# Redesigning a Helical Minibinder Against a DUF4352 Domain, Mutation by Mutation

The target was a DUF4352 domain-containing protein from *Propionicimonas paludicola*; the binder was a small helical protein of 92 residues. Every structure and every outcome below was computed from predicted models of the interface, and none was measured.

Target sequence: MVPGKKMTTAAPIGLGETSPANPVAVSLTKLVRLQVEGKGPGEISGPAVAVTVRIRNQATSPLDLDHVIVNLLDATGQLATPMTADPAAPFHGQLAAGADQSAVYVFSVTKDALRPVQISVTYNVEEPTVLFKGNL

Starting binder sequence: MEKGFEDLTLEDLKEKGLELKESHPQYSDEQIKKIVQIALYSPPVQLEHDKKKKPEKPEEVYEVAETLSEKDKKKVIKLAAISILQISQMNQ

The two are predicted to dock like this:
Amino acid sequence: MVPGKKMTTAAPIGLGETSPANPVAVSLTKLVRLQVEGKGPGEISGPAVAVTVRIRNQATSPLDLDHVIVNLLDATGQLATPMTADPAAPFHGQLAAGADQSAVYVFSVTKDALRPVQISVTYNVEEPTVLFKGNL
Amino acid sequence: MEKGFEDLTLEDLKEKGLELKESHPQYSDEQIKKIVQIALYSPPVQLEHDKKKKPEKPEEVYEVAETLSEKDKKKVIKLAAISILQISQMNQ
Repeated sequence: MVPGKKMTTAAPIGLGETSPANPVAVSLTKLVRLQVEGKGPGEISGPAVAVTVRIRNQATSPLDLDHVIVNLLDATGQLATPMTADPAAPFHGQLAAGADQSAVYVFSVTKDALRPVQISVTYNVEEPTVLFKGNL
Repeated sequence: MEKGFEDLTLEDLKEKGLELKESHPQYSDEQIKKIVQIALYSPPVQLEHDKKKKPEKPEEVYEVAETLSEKDKKKVIKLAAISILQISQMNQ
């Protein structure tokens, strides 16, 4: 059996940079600290960050956004709890060739734990995970 | 032997969670539960919230996942497994 490609992570880029399009480009177009009301199971009301992620599909075929994973690691090395609270609107569905789409991910995290923050975006397990790192 | 994400079972997912805890002992069963919970209650699976059946112990999320169709179960497993792997790489 031919060994499959293992999932990898690219070297970090700044919070305001765009990953190289090869053939999918990823950027963080908005990062907002806010207060949210917890709505889903185990969600605690409190300080959060809303991350707007843009994916541009420069491939020749549709991209399945049902498998996009976005996570945030805070400055202490802890995974921030993702939330379903407004304005969360994660990716799902299909993204046509040549199109782009934005989605919003909300993470429970205090302002004291955002220097640095790391945000990872995996849009295809066969491609390197896009890693953003910087201070908020 | 490494499996592709599409071939993982819930047993495989539990094992990946244990591996994360072993390599990164700062992570708790509650945090692993949250990874699985997000996969259950977010798109594309997006189970209905049932306030009376909210999972309270880590193993309860796997019991909920067992009730899914095979198609939805595979989606949850894949999403959770990718999350676990991302987290493991971010902490290196």

The site posed a mixed chemical problem. Greasy target residues such as Met7, Ile69, Leu73 and Val125 sat beside polar ones such as Asn71, Ser120 and Thr122, while loops offered Pro41, Pro82 and exposed backbone. A binder had to bury nonpolar surface without stranding polar groups. The starting design met the strands mainly with its sixth helix, while its third helix and neighboring loops faced the target's loops.

Each candidate carried two mutations in the parent sequence, the best design so far. A candidate became the new parent only if it was predicted to bind better. Each heading names the mutations, so a reader can pause there and guess.

## K78E and L85Q

K78E and L85Q, both in the sixth helix, were scored together. Predicted verdict: neutral, so the parent sequence stood. The binder's Lys78 had only grazed target His67, and Glu78 made no steady contact. Leu85 had packed on target Met7; Gln85 kept that packing and added a side-chain hydrogen bond to Met7's backbone. Probably little changed because the one contact that mattered here survived.

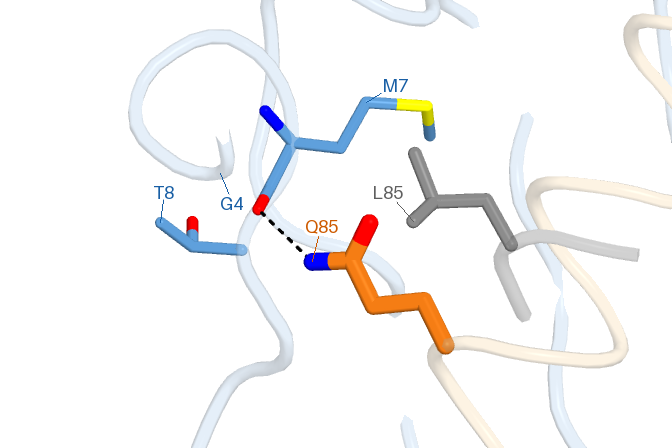
Close-up of L85Q, with the old side chain gray, the new one orange and the target's Gly4, Met7 and Thr8 blue. These views use one predicted model apiece and draw its polar contacts as dashes; some don't hold up in repeat predictions, and the text doesn't count them.

## E2Y and H49L

For binding to the target, E2Y in the first helix and H49L in the fourth were together predicted to be beneficial, a plain gain. Binder Glu2 had packed on target Lys6; Tyr2 packed on Met1 instead, perhaps because an aromatic ring suits a nonpolar partner. His49 had packed on Pro41, but Leu49 held no steady contact. The whole pose shifted, so neither mutation can be credited alone. Both were carried forward in the new parent sequence.

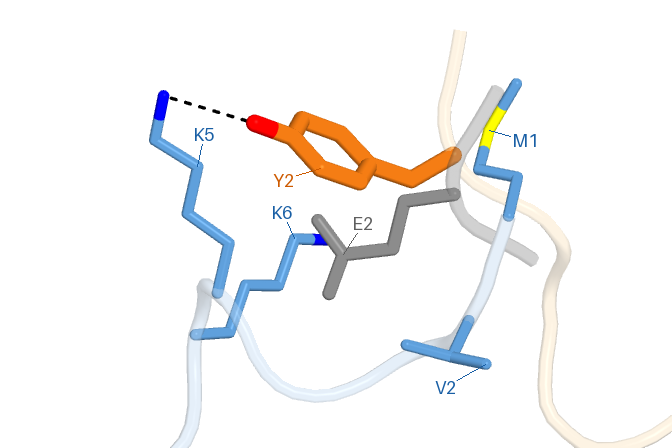
Close-up of E2Y with target residues Met1, Val2, Lys5 and Lys6.

## F5W and Y41N

F5W and Y41N in the binder were together expected to lower affinity for the target, a plain loss against the parent sequence. In the first helix, Phe5 had packed on target Val125; Trp5 kept that contact and added Pro3 and Met7. In a loop, Tyr41 had packed on Pro41, while Asn41 merely grazed Pro82. The loss may reflect asparagine's lack of an aromatic ring to lay against proline, though the pair was not separated.

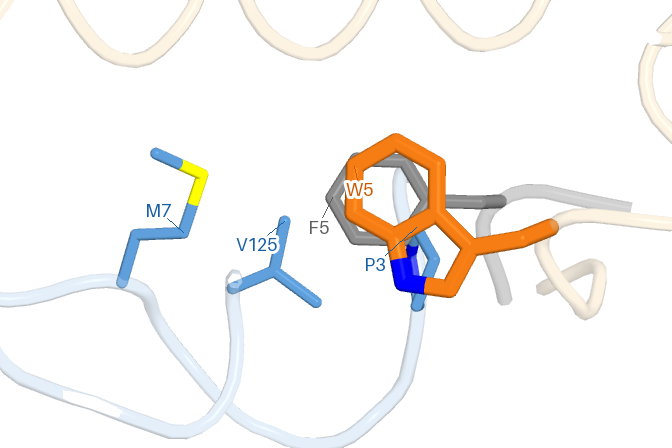
Close-up of F5W with target residues Pro3, Met7 and Val125.

## Y41H and M90L

Binding to the target was examined for Y41H with M90L, both in loops, and the predicted result was a plain loss relative to the parent sequence. His41 only brushed target Pro41 and Glu43, where Tyr41 had packed firmly on Pro41. Met90 had covered Asn71, Leu72, Leu73, Gln118 and Ser120; Leu90 covered just Leu73 and Leu131. Reduced packing at both positions is a plausible cause, with the shares unknown.

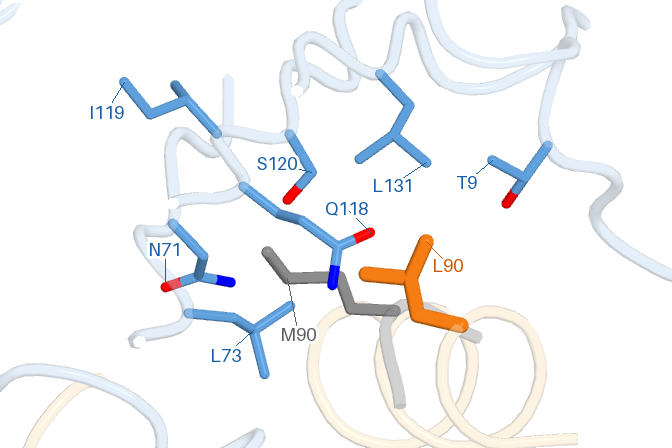
Close-up of M90L with target residues Thr9, Asn71, Leu73, Gln118, Ile119, Ser120 and Leu131.

## P44Q and Q86Y

Swapped into the parent sequence, P44Q in the fourth helix and Q86Y in the sixth were together predicted to impair binding to the target severely. Gln44 gained a hydrogen bond to the backbone of target Val68 and packed on Pro90. Gln86, however, had bonded to the backbones of Ile69 and Ser120 and to the side chains of Asn71 and Thr122. Tyr86 kept one bond, to Ser120, while packing on Met7, Ser120 and Thr129. Binder Gln89 also lost contacts with Thr8 and Thr9. The added packing probably did not repay the lost polar contacts.

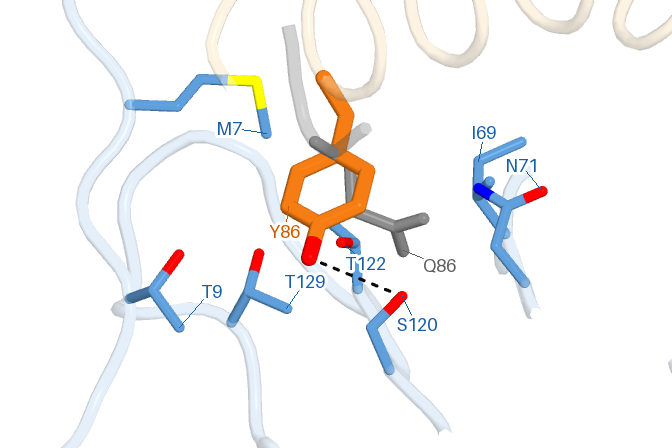
Close-up of Q86Y with target residues Met7, Thr9, Ile69, Asn71, Ser120, Thr122 and Thr129.

## P55I and I82K

For the binder in complex with the target, P55I plus I82K was predicted to be an affinity-reducing change, plainly so. Loop residue Pro55 had scarcely met target Pro41, and Ile55 did no more. In the sixth helix, Lys82 still packed on Ile69 and Val125, as Ile82 had. The likelier problem was a charged group placed among nonpolar neighbors.

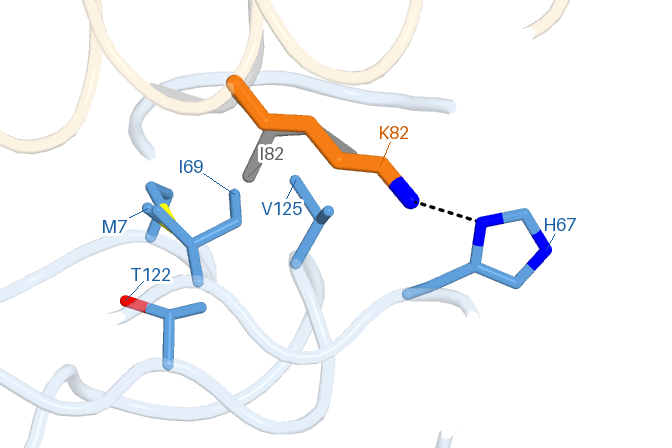
Close-up of I82K with target residues Met7, His67, Ile69, Thr122 and Val125.

## K57W and Q89H

K57W and Q89H were scored together. Predicted verdict: a large loss, with no binding pose the model could trust, so any new contacts are unknown. Loop residue Lys57 had only touched target Pro41 lightly. Gln89, late in the sixth helix, had done far more: its side chain bonded to the backbones of Met7 and Thr9 and to Thr9's side chain, and it packed on Thr8. Histidine lacks the amide group behind those bonds, which may explain the result.

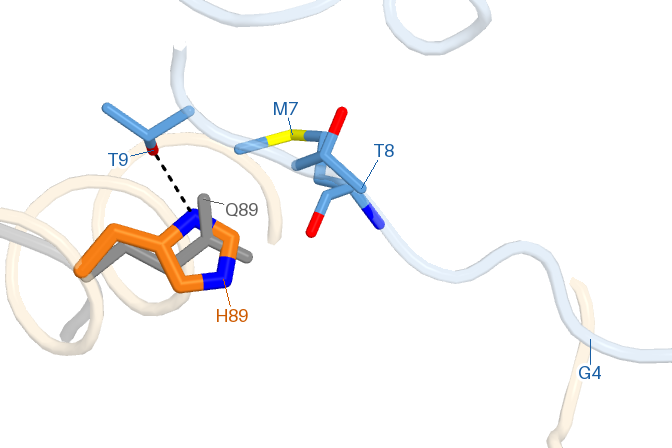
Close-up of Q89H with target residues Gly4, Met7, Thr8 and Thr9.

## I82V and S83R

For binding to the target, the neighboring mutations I82V and S83R were together predicted to be harmful, a plain loss against the parent sequence. Val82 packed on target Met7 and Ile69 but gave up Val125. Arg83 kept Ser83's hydrogen bond to Asn71 and packed on that residue too. Elsewhere, binder Pro43 lost its packing on Pro90 and Tyr105. Valine's smaller side chain may have filled the greasy pocket less well, but arginine's part is unresolved.

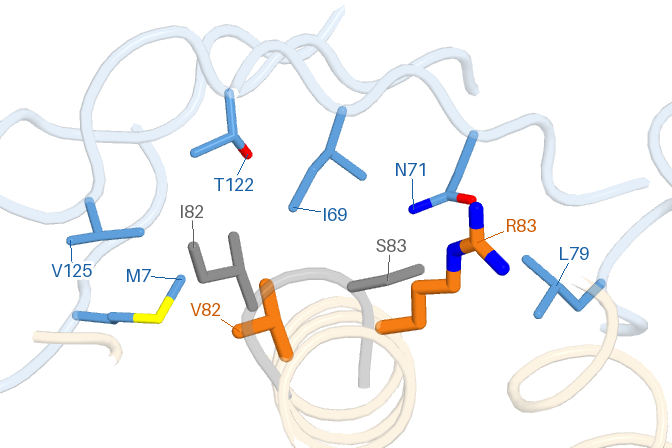
Close-up of I82V and S83R with target residues Met7, Ile69, Asn71, Leu79, Thr122 and Val125.

## P55W and Q89Y

P55W and Q89Y in the binder were together expected to lower affinity for the target greatly, and again the model settled on no reliable pose. Pro55 had little contact to lose. Gln89 still held its bonds to target Met7 and Thr9 in the parent sequence, and tyrosine, like histidine, has no amide to replace them. That is a reasonable inference rather than proof, since tryptophan at 55 arrived at the same time.

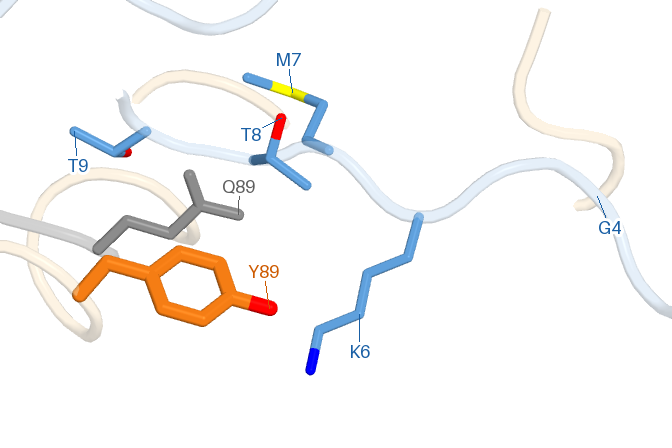
Close-up of Q89Y with target residues Gly4, Lys6, Met7, Thr8 and Thr9.

## I38M and K57Y

Binding to the target was examined for I38M with K57Y, and the predicted result was a large loss relative to the parent sequence, without a dependable pose. In the third helix, Ile38 had packed on target Leu79 and Pro82; Lys57 had just skimmed Pro41. Methionine is also nonpolar, so the known contacts do not explain so large a drop.

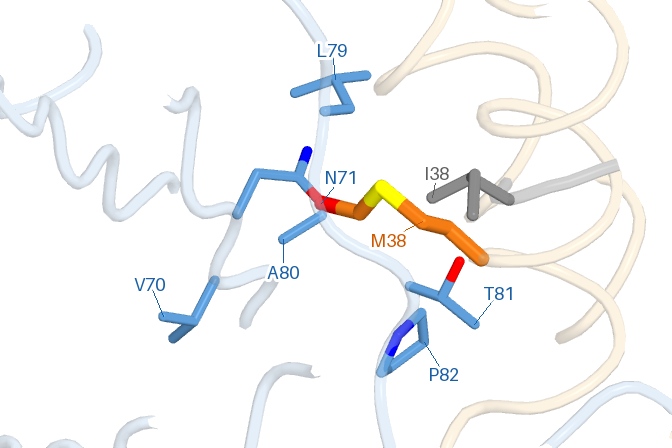
Close-up of I38M with target residues Val70, Asn71, Leu79, Ala80, Thr81 and Pro82.

## S42I and N91H

Swapped into the parent sequence, the loop mutations S42I and N91H were together predicted to boost binding to the target strongly. Their own contacts hardly account for it: Ser42 had grazed Ile69 and Ile42 touched nothing steadily, while His91 packed on Leu73 just as Asn91 had. The visible gain lay next door, where binder Tyr41 now bonded to Glu43 and packed on Glu43 and Thr84. Both mutations entered the new parent sequence.

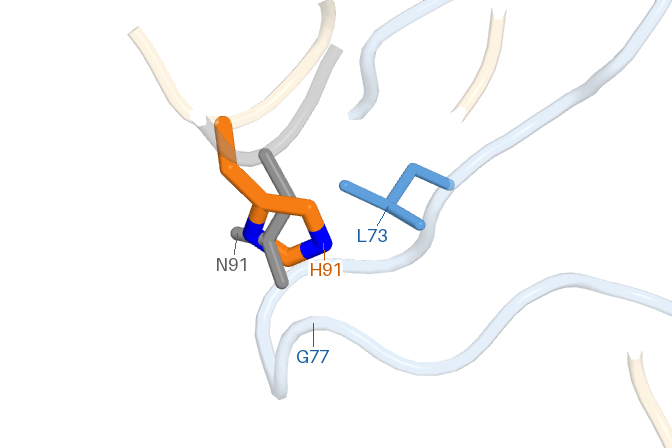
Close-up of N91H with target residues Leu73 and Gly77.

## E56K and M90I

For the binder in complex with the target, the loop mutations E56K and M90I together were predicted to be an affinity-enhancing change, a plain gain. Glu56 had made no steady contact; Lys56 packed on target Pro41, and binder Pro58 newly packed on Pro41 and Gly42. Met90 gave up its broader packing and its backbone hydrogen bond to Gln118, while Ile90 packed on Leu73 and Leu131. The new contacts around Pro41 may have outweighed those losses. Both mutations joined the parent sequence.

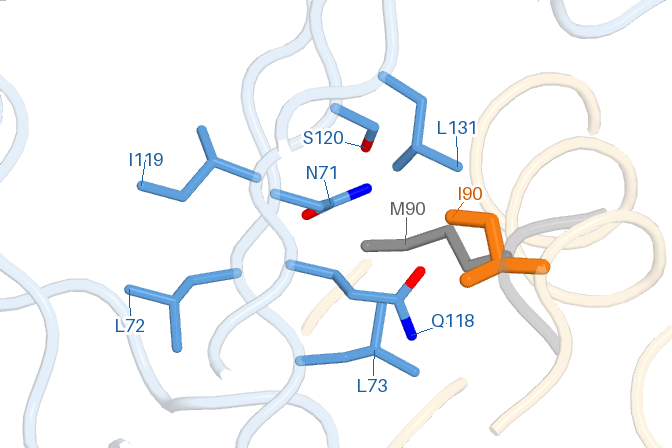
Close-up of M90I with target residues Asn71, Leu72, Leu73, Gln118, Ile119, Ser120 and Leu131.

## Y27I and Q89H

Y27I and Q89H were scored together. Predicted verdict: a large loss, with no trustworthy pose. Loop residue Tyr27 had bonded through its side chain to the backbone of target Gly77, which isoleucine's hydrocarbon side chain cannot do. Gln89's bonds to Met7 and Thr9 were at stake as well, so either mutation, or both, could be responsible.

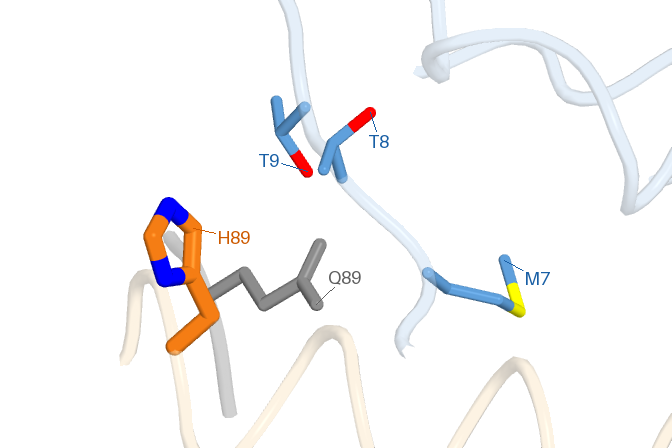
Close-up of Q89H with target residues Met7, Thr8 and Thr9.

## Q46L and K75A

For binding to the target, Q46L in the fourth helix and K75A in the sixth were together predicted to be very harmful. Lys75 had formed a salt bridge with target Asp66, and uncharged alanine could not. Gln46 had packed on Thr84, which Leu46 barely met. Binder Tyr41 also lost its contacts with Glu43 and Thr84. The missing charge pair is a likely contributor, not an isolated cause.

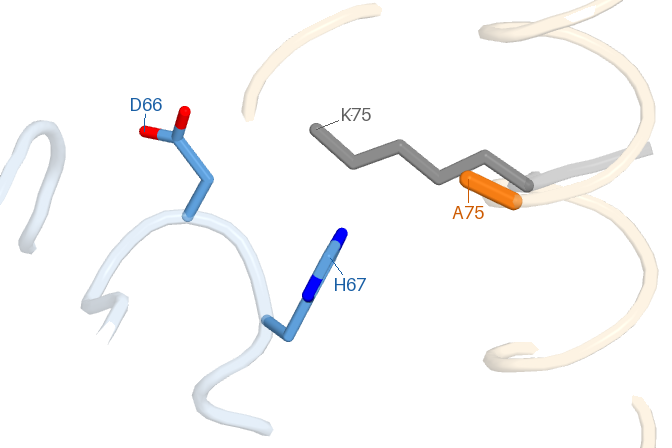
Close-up of K75A with target residues Asp66 and His67.

## Q31W and I38T

Q31W and I38T, both in the third helix, were together expected to lower affinity for the target greatly. Trp31 gained packing on Thr76, Gly77 and Gln78, plus a backbone hydrogen bond to Gln78. Thr38 kept Leu79 but lost Thr81 and Pro82. The pose shifted, costing Tyr2 its packing on Met1, Tyr27 its bond to Gly77's backbone and Leu49 its packing on Pro41. Threonine's smaller, more polar side chain may have fitted poorly, but the bulky tryptophan is equally suspect.

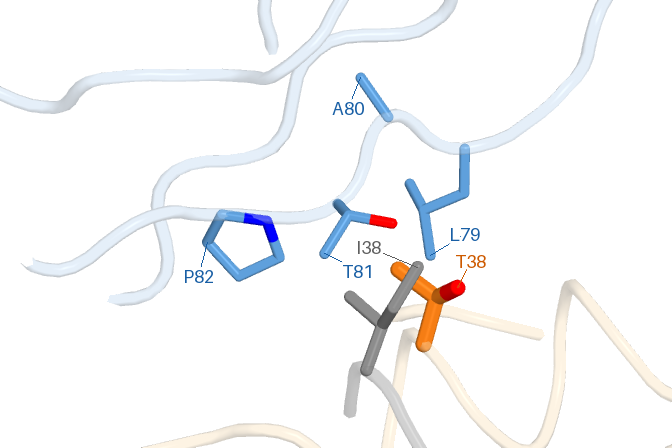
Close-up of I38T with target residues Leu79, Ala80, Thr81 and Pro82.

## I35L and S83D

Binding to the target was examined for I35L with S83D, and the predicted result was a large loss relative to the parent sequence, again with no pose to rely on. Ile35, in the third helix, had packed on target Leu79. Ser83 had packed on Ile69 and bonded to Asn71. Aspartate put a negative charge beside nonpolar Ile69, a possible reason, though leucine's effect was not separated.

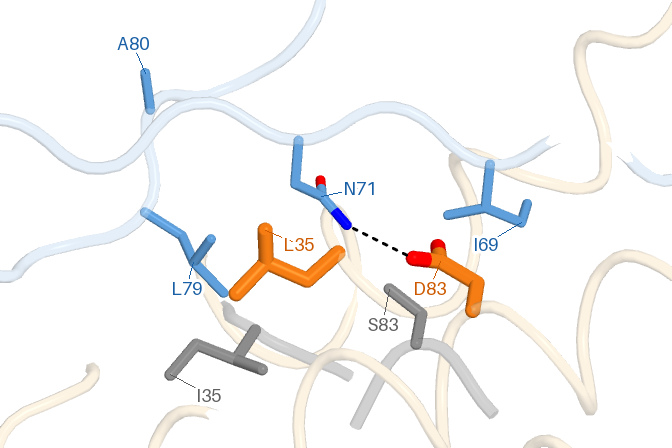
Close-up of S83D and I35L with target residues Ile69, Asn71, Leu79 and Ala80.

## L79F and I82G

Swapped into the parent sequence, L79F and I82G, both in the sixth helix, were together predicted to impair binding to the target plainly. Phe79 kept Ile69 but lost His67. Gly82 only skimmed Met7 and Ile69, where Ile82 had packed on both and on Val125. Lys75's salt bridge with Asp66 disappeared too. Glycine has no side chain to fill that greasy space, which probably hurt.

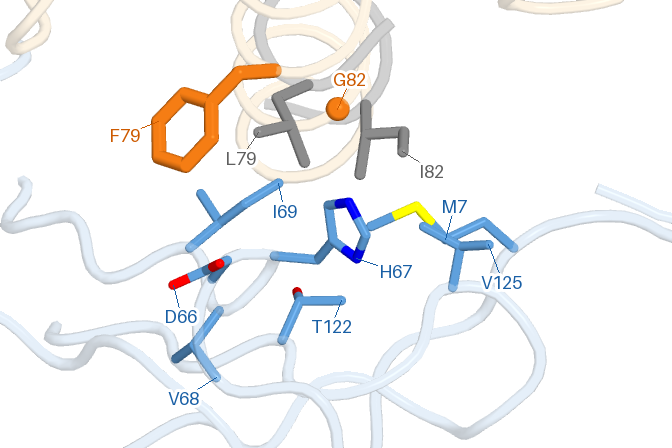
Close-up of I82G and L79F with target residues Met7, Asp66, His67, Val68, Ile69, Thr122 and Val125.

## The final design

The best design combined E2Y, S42I, H49L, E56K, M90I and N91H, and was predicted to bind far better than the starting binder.

Final binder sequence: MYKGFEDLTLEDLKEKGLELKESHPQYSDEQIKKIVQIALYIPPVQLELDKKKKPKKPEEVYEVAETLSEKDKKKVIKLAAISILQISQIHQ

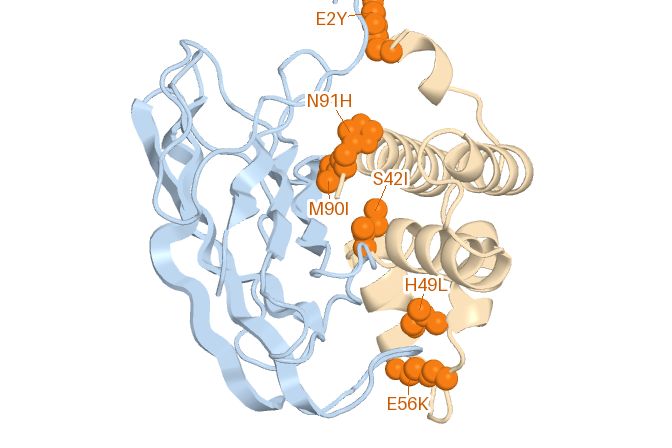
The whole final complex, with the target pale blue, the binder pale orange and the side chains that differ from the start shown as orange spheres.

## What this target wants from a binder

The predictions favor a nonpolar, well-filled center. Binder position 82 faces target Met7, Ile69 and Val125, and isoleucine was kept there; candidates with lysine, valine or glycine all fared worse, each alongside a second mutation. Position 38 also favored isoleucine, against Leu79, Thr81 and Pro82, over methionine or threonine.

Around that center, they favor precise polar contacts. Gln89 reaches Met7, Thr8 and Thr9, and every candidate with histidine or tyrosine there fell sharply. Lys75 pairs with Asp66, so a positive charge looks worth keeping. Ser83 bonds to Asn71, and neither arginine nor aspartate came with a gain. Gln86 looks better than tyrosine, though no single one of its hydrogen bonds seems essential, since one vanished in a candidate that improved.

At the edge, Tyr41 suits Pro41 and Glu43 better than asparagine or histidine appeared to, and Lys56 may add packing on Pro41. At position 90, isoleucine came with a gain and leucine with a loss, but their partners differed and their contacts were alike, so that preference is tentative. Position 85 seems more forgiving, as glutamine was tolerated.

The main things to avoid are charge or empty space in the greasy center, and aromatic rings in place of the glutamines that bond to the target. Extra contacts alone are a poor guide: several candidates gained some and were still predicted to bind less well.